Engineer: The target is phospholipase D from a Betaproteobacteria bacterium: MFCRGDGAKAVKSFAPLLLALVLSHAAAAEDPAVHRYAASGSIEIAFTPGERIDRLIIAAIDGARSEVLVQAYSFTDHAIARSLVRARHRGVTVRVVADKEQARTLPQNVLPELMAGAVDVWLDGNFQAAHNKVIVIDADSPHATTITGSYNFTVAAQRGNAENIIMLRDNAPVARAYRDNWERLRAGAVVWSAEAIR

The starting design is this minibinder: SVIEYIKENFDTDPSNIDIIKNQGYYKNVIIDGKAYYWDEDEEELVEIPLPKSITELILEQAKELGYPKSEEDGIKIYDNKEQ

Structure prediction before any mutation:
């Protein structure tokens, strides 16, 4: 029963049209192609050659308190790997999704070292390349940090390439969005094993 | 150099040493079944605490992938020089 005016019945032929328009707007407003957030927290950037992106990454991981999530393409930098193992030994949850083909073709990759250090590792072979270079730290904290850019976790990125990172500090909504994408890709990945990389 | 470091700090027959590189960068050094990486800042080898079976897997994979092999001072070097 209408609380207000039976004019709603008189507009019944418009109500389906208005509802369709509202549904169309709601559908367009939920386009998953854009994740928009207010600028918040602070931003650090760094470039190679010349700047120590490896040290910035290690310092961020050493500051982690609850969780570190990594998406990696090539991962051969053992100093970065050791920082992940240190975090795990502090009781931080450490979880890595890495590109399967890179793990198969670079035997010097760090994934075995991570596994031996009790870090959880998955291999993503579902794409031509699992090409992200992302670190998410403490996403449920107000001090959540996201690191992204071109920098593979390799000595070559630090010493041989032109690379960039951006580090978004204290922006939990952005960090949670990156964590959601991390989990989406992890869900389709397989747990690391010596058999999986043969 | 890593090879000079090895000669100064390890008393091991060079035939028991394998180096694995990628595009000229030192990645792993295997000495008597133990794995190490080269720390560019400290200019030293740092042990990677791996089970022996995993250390053997690393070397086996470099050989199966056909990494070009060379020797320097009796030490075997496997270097993936591909881009």

Analyst: Every structure and binding outcome we discuss is computed, not measured.

Engineer: The first round swaps Asp41 to Glu, in a binder loop. What happens?

Analyst: The design is predicted to bind more weakly. Asp41 forms salt bridges with the target's Arg52, Arg55 and Arg159. Glu keeps the first two, while Arg159 pairs with binder Glu40 instead, and binder Asn28 loses its hydrogen bond to target His78. The charge is unchanged, so the extra length may be a poorer fit among these arginines.

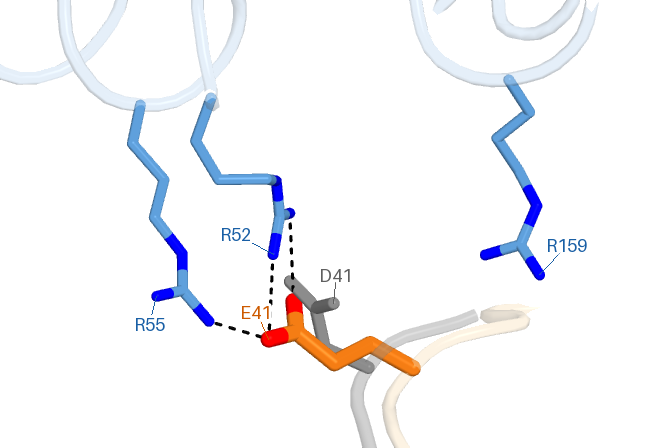
Asp41 to Glu near Arg52, Arg55 and Arg159, with the old side chain gray, the new one orange and target residues blue. Dashes in these pictures mark polar contacts in a single prediction; the text follows the consensus of the predictions, so the two can differ.

Engineer: What about Leu65 to Trp, in the binder's second helix?

Analyst: That is a predicted loss. Leu65 rests against the target's Thr105 and Pro107, whereas with Trp the model finds no reliable placement. The large ring may not fit, though there are no dependable contacts to confirm that.

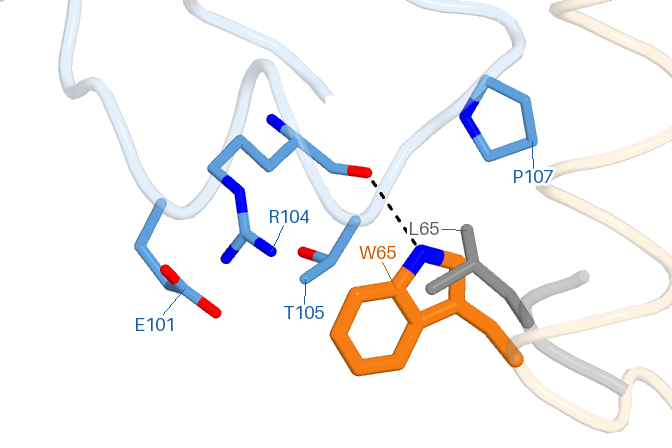
Leu65 to Trp, with target Arg104, Thr105 and Pro107.

Engineer: And Leu65 to Met?

Analyst: Predicted affinity falls. Met still touches target Thr105 but lets go of Pro107, and binder Leu57 parts from target Ala194. Both side chains are nonpolar, so leucine's branched shape probably covers this patch better than a slender, flexible chain.

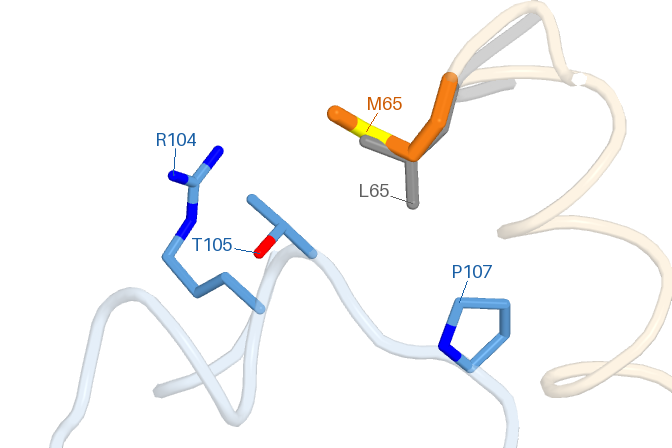
Leu65 to Met beside the target's Thr105 and Pro107.

Engineer: How does Leu50 to Gln fare, in the loop before that helix?

Analyst: It is expected to hurt badly. Leu50 lies against target Pro112 and Glu113, and the Gln variant cannot be positioned with any certainty. A proline ring and glutamate's carbon stem offer nonpolar surface, which a polar amide would plausibly cover less well.

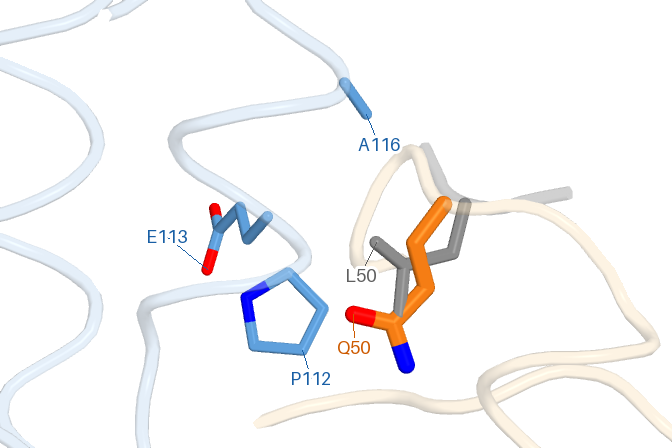
Leu50 to Gln near target Pro112, Glu113 and Ala116.

Engineer: Back at binder position 41, what does Asp41 to Ile do?

Analyst: The predicted effect is strongly negative. Ile cannot form Asp's salt bridges to the target's arginines, and no trustworthy arrangement emerges. A branched hydrocarbon seems poorly suited to such a charged site.

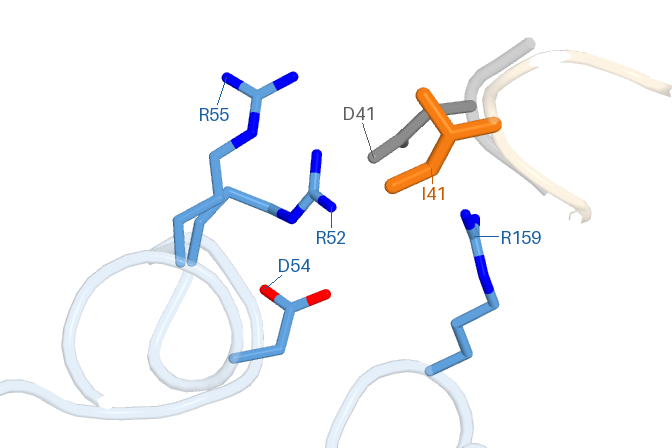
Ile in place of Asp41, with the target's Arg52, Asp54, Arg55 and Arg159.

Engineer: Take Ile58 to Trp, in the binder's second helix.

Analyst: Weaker binding is predicted. Ile58 touches target Pro107. Trp keeps that contact, hydrogen-bonds to the proline's backbone and reaches target Gln108, but binder Leu57 loses target Ala194. The bulk may displace the helix, though the local contacts alone don't explain the loss.

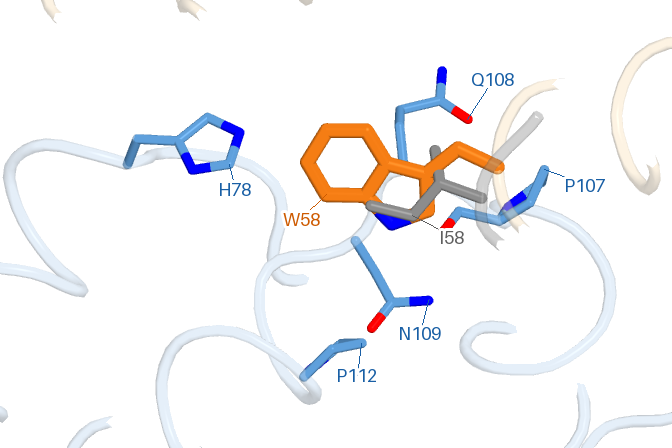
Ile58 to Trp beside target Pro107 and Gln108.

Engineer: What comes of Asn22 to Asp, on the binder's first strand?

Analyst: A large predicted gain, and this becomes the baseline. Asn22 only grazes the target's Leu106 and Gln108. Asp settles against target Thr76 and Gln108 and hydrogen-bonds to Thr76. Binder Lys27 gains a hydrogen bond to the Thr76 backbone, and binder Tyr67 moves against Gln108, although binder Asn28 loses its bond to target His78. A carboxylate is a strong acceptor for a threonine hydroxyl, which probably anchors the strand.

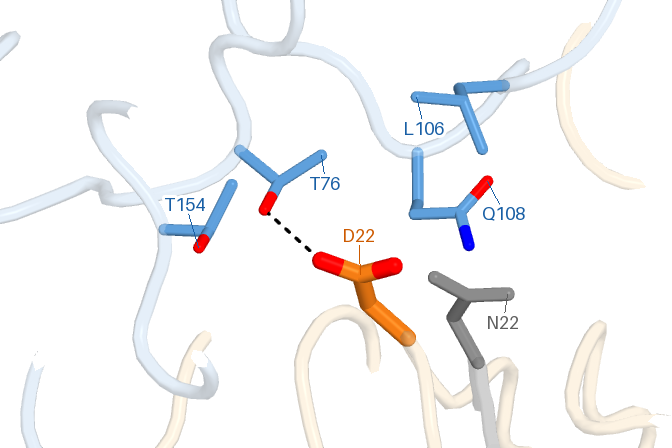
Asn22 to Asp among target Thr76, Leu106, Gln108 and Thr154.

Engineer: With Asp22 in place, what about Tyr25 to Ile on the second strand?

Analyst: Predicted affinity falls sharply. In this baseline, Tyr25 covers target Val155, Ala156 and Arg159 and hydrogen-bonds to the backbone of Gly160. Ile reaches only Val155 and Ala156, and binder Asp22 comes away from target Thr76. Being nonpolar is apparently not enough without the ring's reach or its hydroxyl.

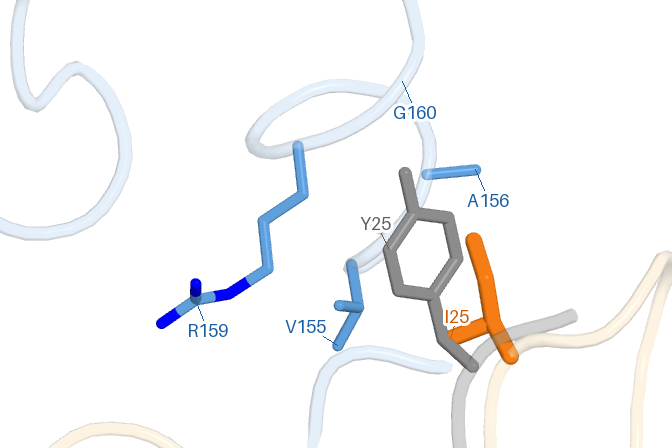
Tyr25 to Ile, with target Val155, Ala156, Arg159 and Gly160.

Engineer: And Asp41 to Trp in the binder?

Analyst: The predicted effect is negative. Asp41 now pairs with target Arg52 and Arg55. Trp gives up those salt bridges, but leans on Arg52 and hydrogen-bonds to target Asp54, while binder Glu40 pairs with target Arg159. That partial compensation may be why the loss is milder than with Ile, though the baselines differ.

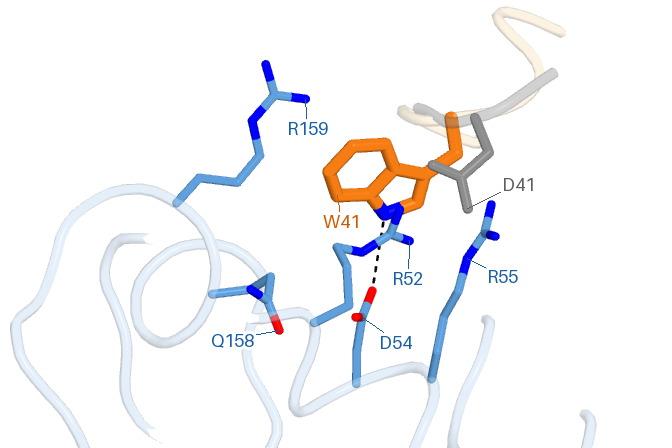
Asp41 to Trp near the target's Arg52, Asp54 and Arg55.

Engineer: How about binder Tyr25 to Glu?

Analyst: That is predicted to bind far more weakly. Despite target Arg159 nearby, Glu makes no lasting contact, so the ring's hold on the Val155 to Gly160 stretch is gone. Binder Asp22 again leaves target Thr76. A new salt bridge from binder Glu64 to target Arg198 doesn't make up for it.

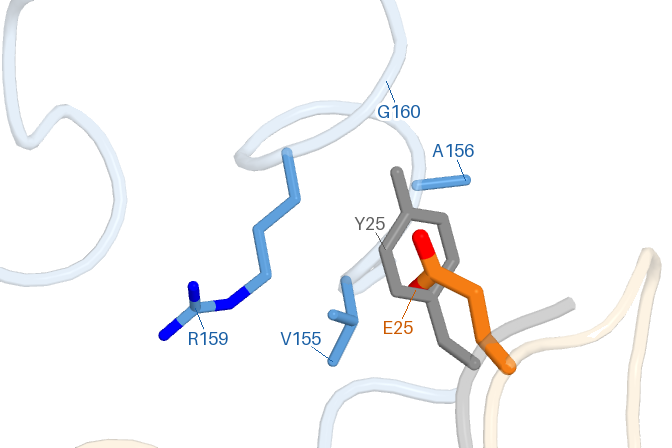
Glu replacing Tyr25, alongside target Val155, Ala156, Arg159 and Gly160.

Engineer: What does Gln61 to Lys do in the binder's second helix?

Analyst: Predicted affinity rises, so Lys61 joins Asp22 in the baseline. Like Gln, it touches target Pro107, and it adds a hydrogen bond to the backbone of target Arg198. Binder Ile54 shifts from target Pro112 to Ile197, and binder Leu57 meets Arg198. The helix may sit better, but the cause is uncertain, and Lys brings a positive charge close to target Arg104.

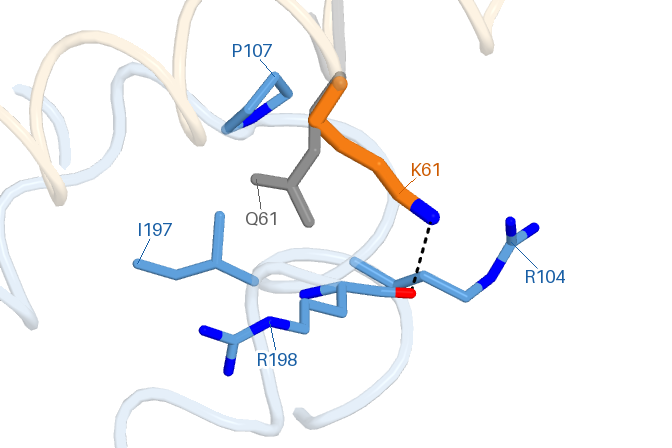
Gln61 to Lys, with target Arg104, Pro107, Ile197 and Arg198.

Engineer: And binder Tyr25 to Asp?

Analyst: A large predicted loss. Asp holds none of the ring's contacts with target Val155, Ala156 and Arg159. As with Ile and Glu, binder Asp22 loses target Thr76, and the backbone of binder Lys21 loses its hydrogen bond to target Gln108. This suggests that Tyr25 also keeps the neighbouring strand in position.

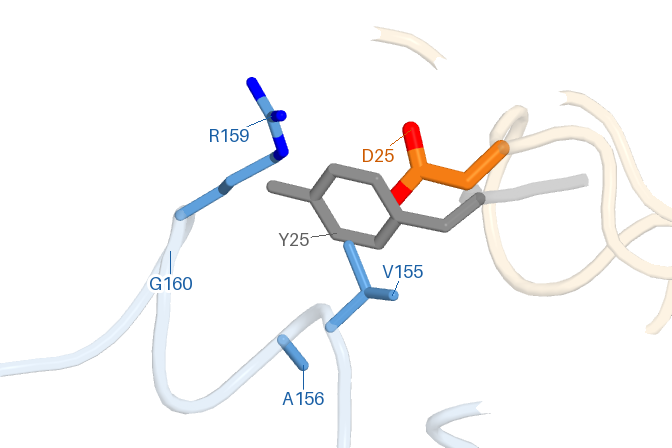
Tyr25 to Asp near the target's Val155, Ala156 and Arg159.

Engineer: What happens with Leu65 to Gln in the binder?

Analyst: Predicted affinity drops steeply. Gln keeps target Pro107 but loses Thr105, and binder Ile54 and Leu57 leave target Ile197 and Arg198, respectively. New hydrogen bonds elsewhere don't rescue it. Taken with Trp and Met, this points to a site that needs both leucine's shape and its nonpolar character.

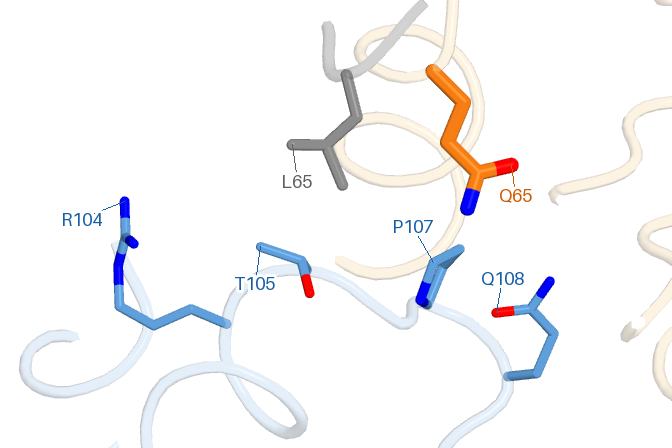
Leu65 to Gln beside target Thr105 and Pro107.

Engineer: Consider Lys27 to Ser, on the binder's second strand.

Analyst: It is predicted to bind more tightly, and Ser27 enters the baseline. Lys27 stretches across target Thr76, Gln108 and Val155, with its backbone hydrogen-bonded to target His78. Ser gives up Thr76 and Val155, keeps the rest and adds another hydrogen bond to His78. Binder Asn28 regains its bond to His78, and binder Asp22 gains one to Gln108. The small hydroxyl side chain seems to let this polar network close up.

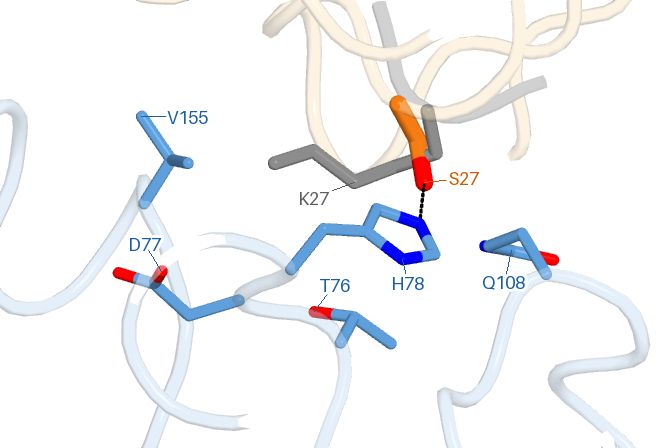
Lys27 to Ser among target Thr76, His78, Gln108 and Val155.

Engineer: What about Glu40 to Ser, in the binder loop beside Asp41?

Analyst: Predicted binding is about the same, so the baseline keeps Glu. Its salt bridge with target Arg159 gives way to a faint touch from Ser. That pairing apparently contributes little, perhaps because water competes for both charges.

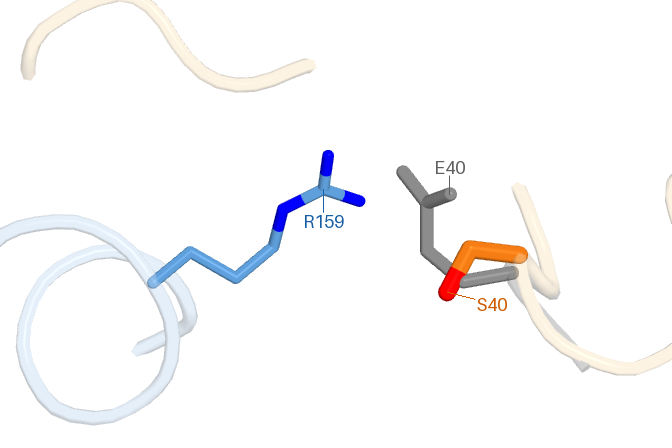
Glu40 to Ser next to target Arg159.

Engineer: And reversing a binder charge, with Lys61 to Glu?

Analyst: The predicted effect is neutral, and Lys stays. Glu keeps target Pro107 and removes the like charge near target Arg104, but loses the hydrogen bond to the Arg198 backbone. Binder Ile54 returns from target Ile197 to Pro112. These changes may cancel out, and the contacts don't explain why either charge should do better than Gln.

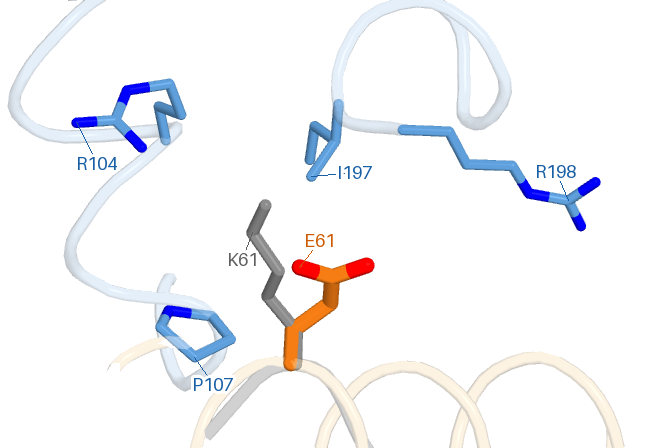
Lys61 to Glu, with the target's Arg104, Pro107, Ile197 and Arg198.

Engineer: How does Tyr67 to Trp fare, in the loop after the binder's second helix?

Analyst: It is expected to hurt. Tyr67 lies against target Pro107 and Gln108, hydrogen-bonding to Gln108 and to the backbone of Thr105. Trp spreads over Leu106, Pro107 and Gln108 but makes neither bond, and binder Ser27 loses its backbone bond to target His78. Tyrosine's hydroxyl seems to be worth more here than a larger ring.

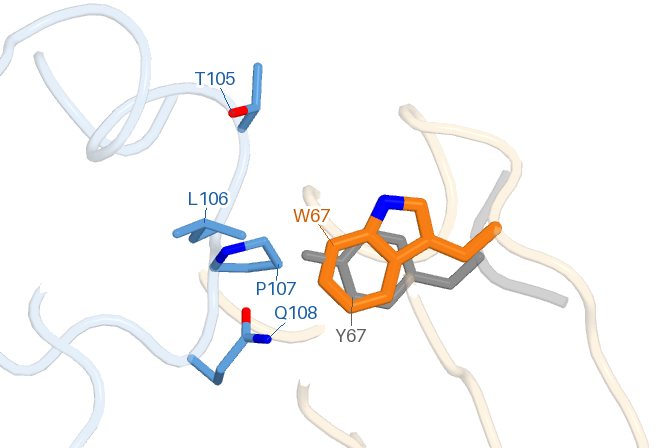
Tyr67 to Trp along target Thr105, Leu106, Pro107 and Gln108.

Engineer: What about Asn28 to Ile, on the binder's second strand?

Analyst: Predicted affinity is essentially unchanged, so Asn remains. It hydrogen-bonds to target His78 and touches Gln108, whereas Ile simply nestles against both. Nonpolar contact appears able to stand in for that bond.

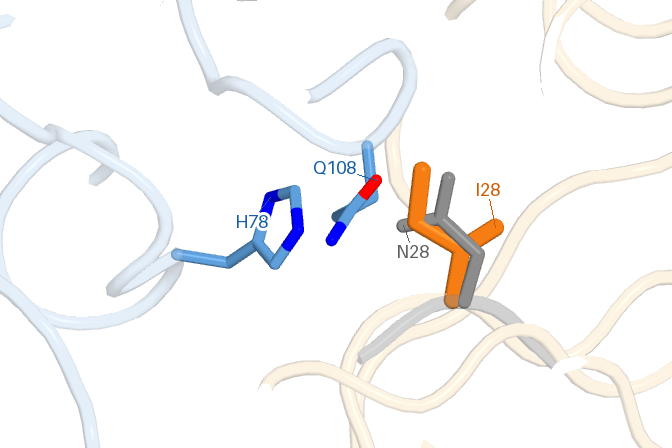
Asn28 to Ile near target His78 and Gln108.

Engineer: Which design is best overall?

Analyst: The one carrying Asn22 to Asp, Gln61 to Lys and Lys27 to Ser. It is predicted to bind far more tightly than the starting design, and its interface is modelled with confidence. Its sequence is: SVIEYIKENFDTDPSNIDIIKDQGYYSNVIIDGKAYYWDEDEEELVEIPLPKSITELILEKAKELGYPKSEEDGIKIYDNKEQ

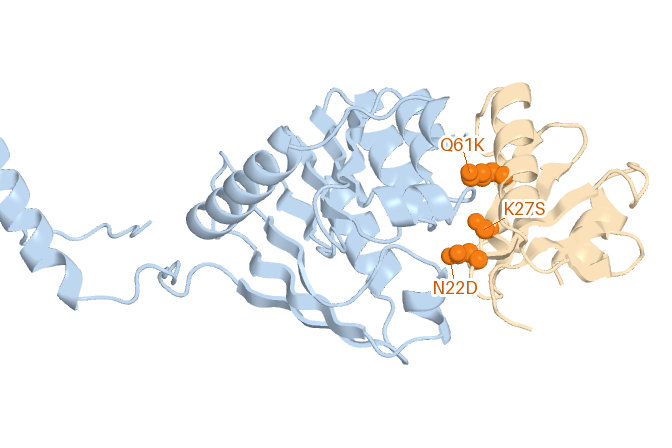
The whole final complex, with the target pale blue, the binder pale orange and side chains that differ from the start as orange spheres.

Engineer: So what does this target want from a binder?

Analyst: The predictions favor short polar side chains facing the target's Thr76, His78 and Gln108, namely Asp at binder position 22 and Ser at 27. They favor tyrosine at binder position 25, over target Val155, Ala156 and Arg159, and at 67, where it hydrogen-bonds along the target's Thr105 to Gln108 stretch. Binder Asp41 suits target Arg52 and Arg55. The target's prolines call for medium-sized, branched nonpolar partners: binder Leu50 at Pro112, and binder Ile58 and Leu65 at Pro107. Binder positions 28 and 40 look more tolerant, and 61 accepts Lys or Glu.

The predictions argue against making either leucine polar, shrinking Tyr25 or turning it acidic, and lengthening or neutralizing Asp41. They also discourage adding bulk just to touch more surface, since Trp is a predicted loss at binder positions 41, 58, 65 and 67.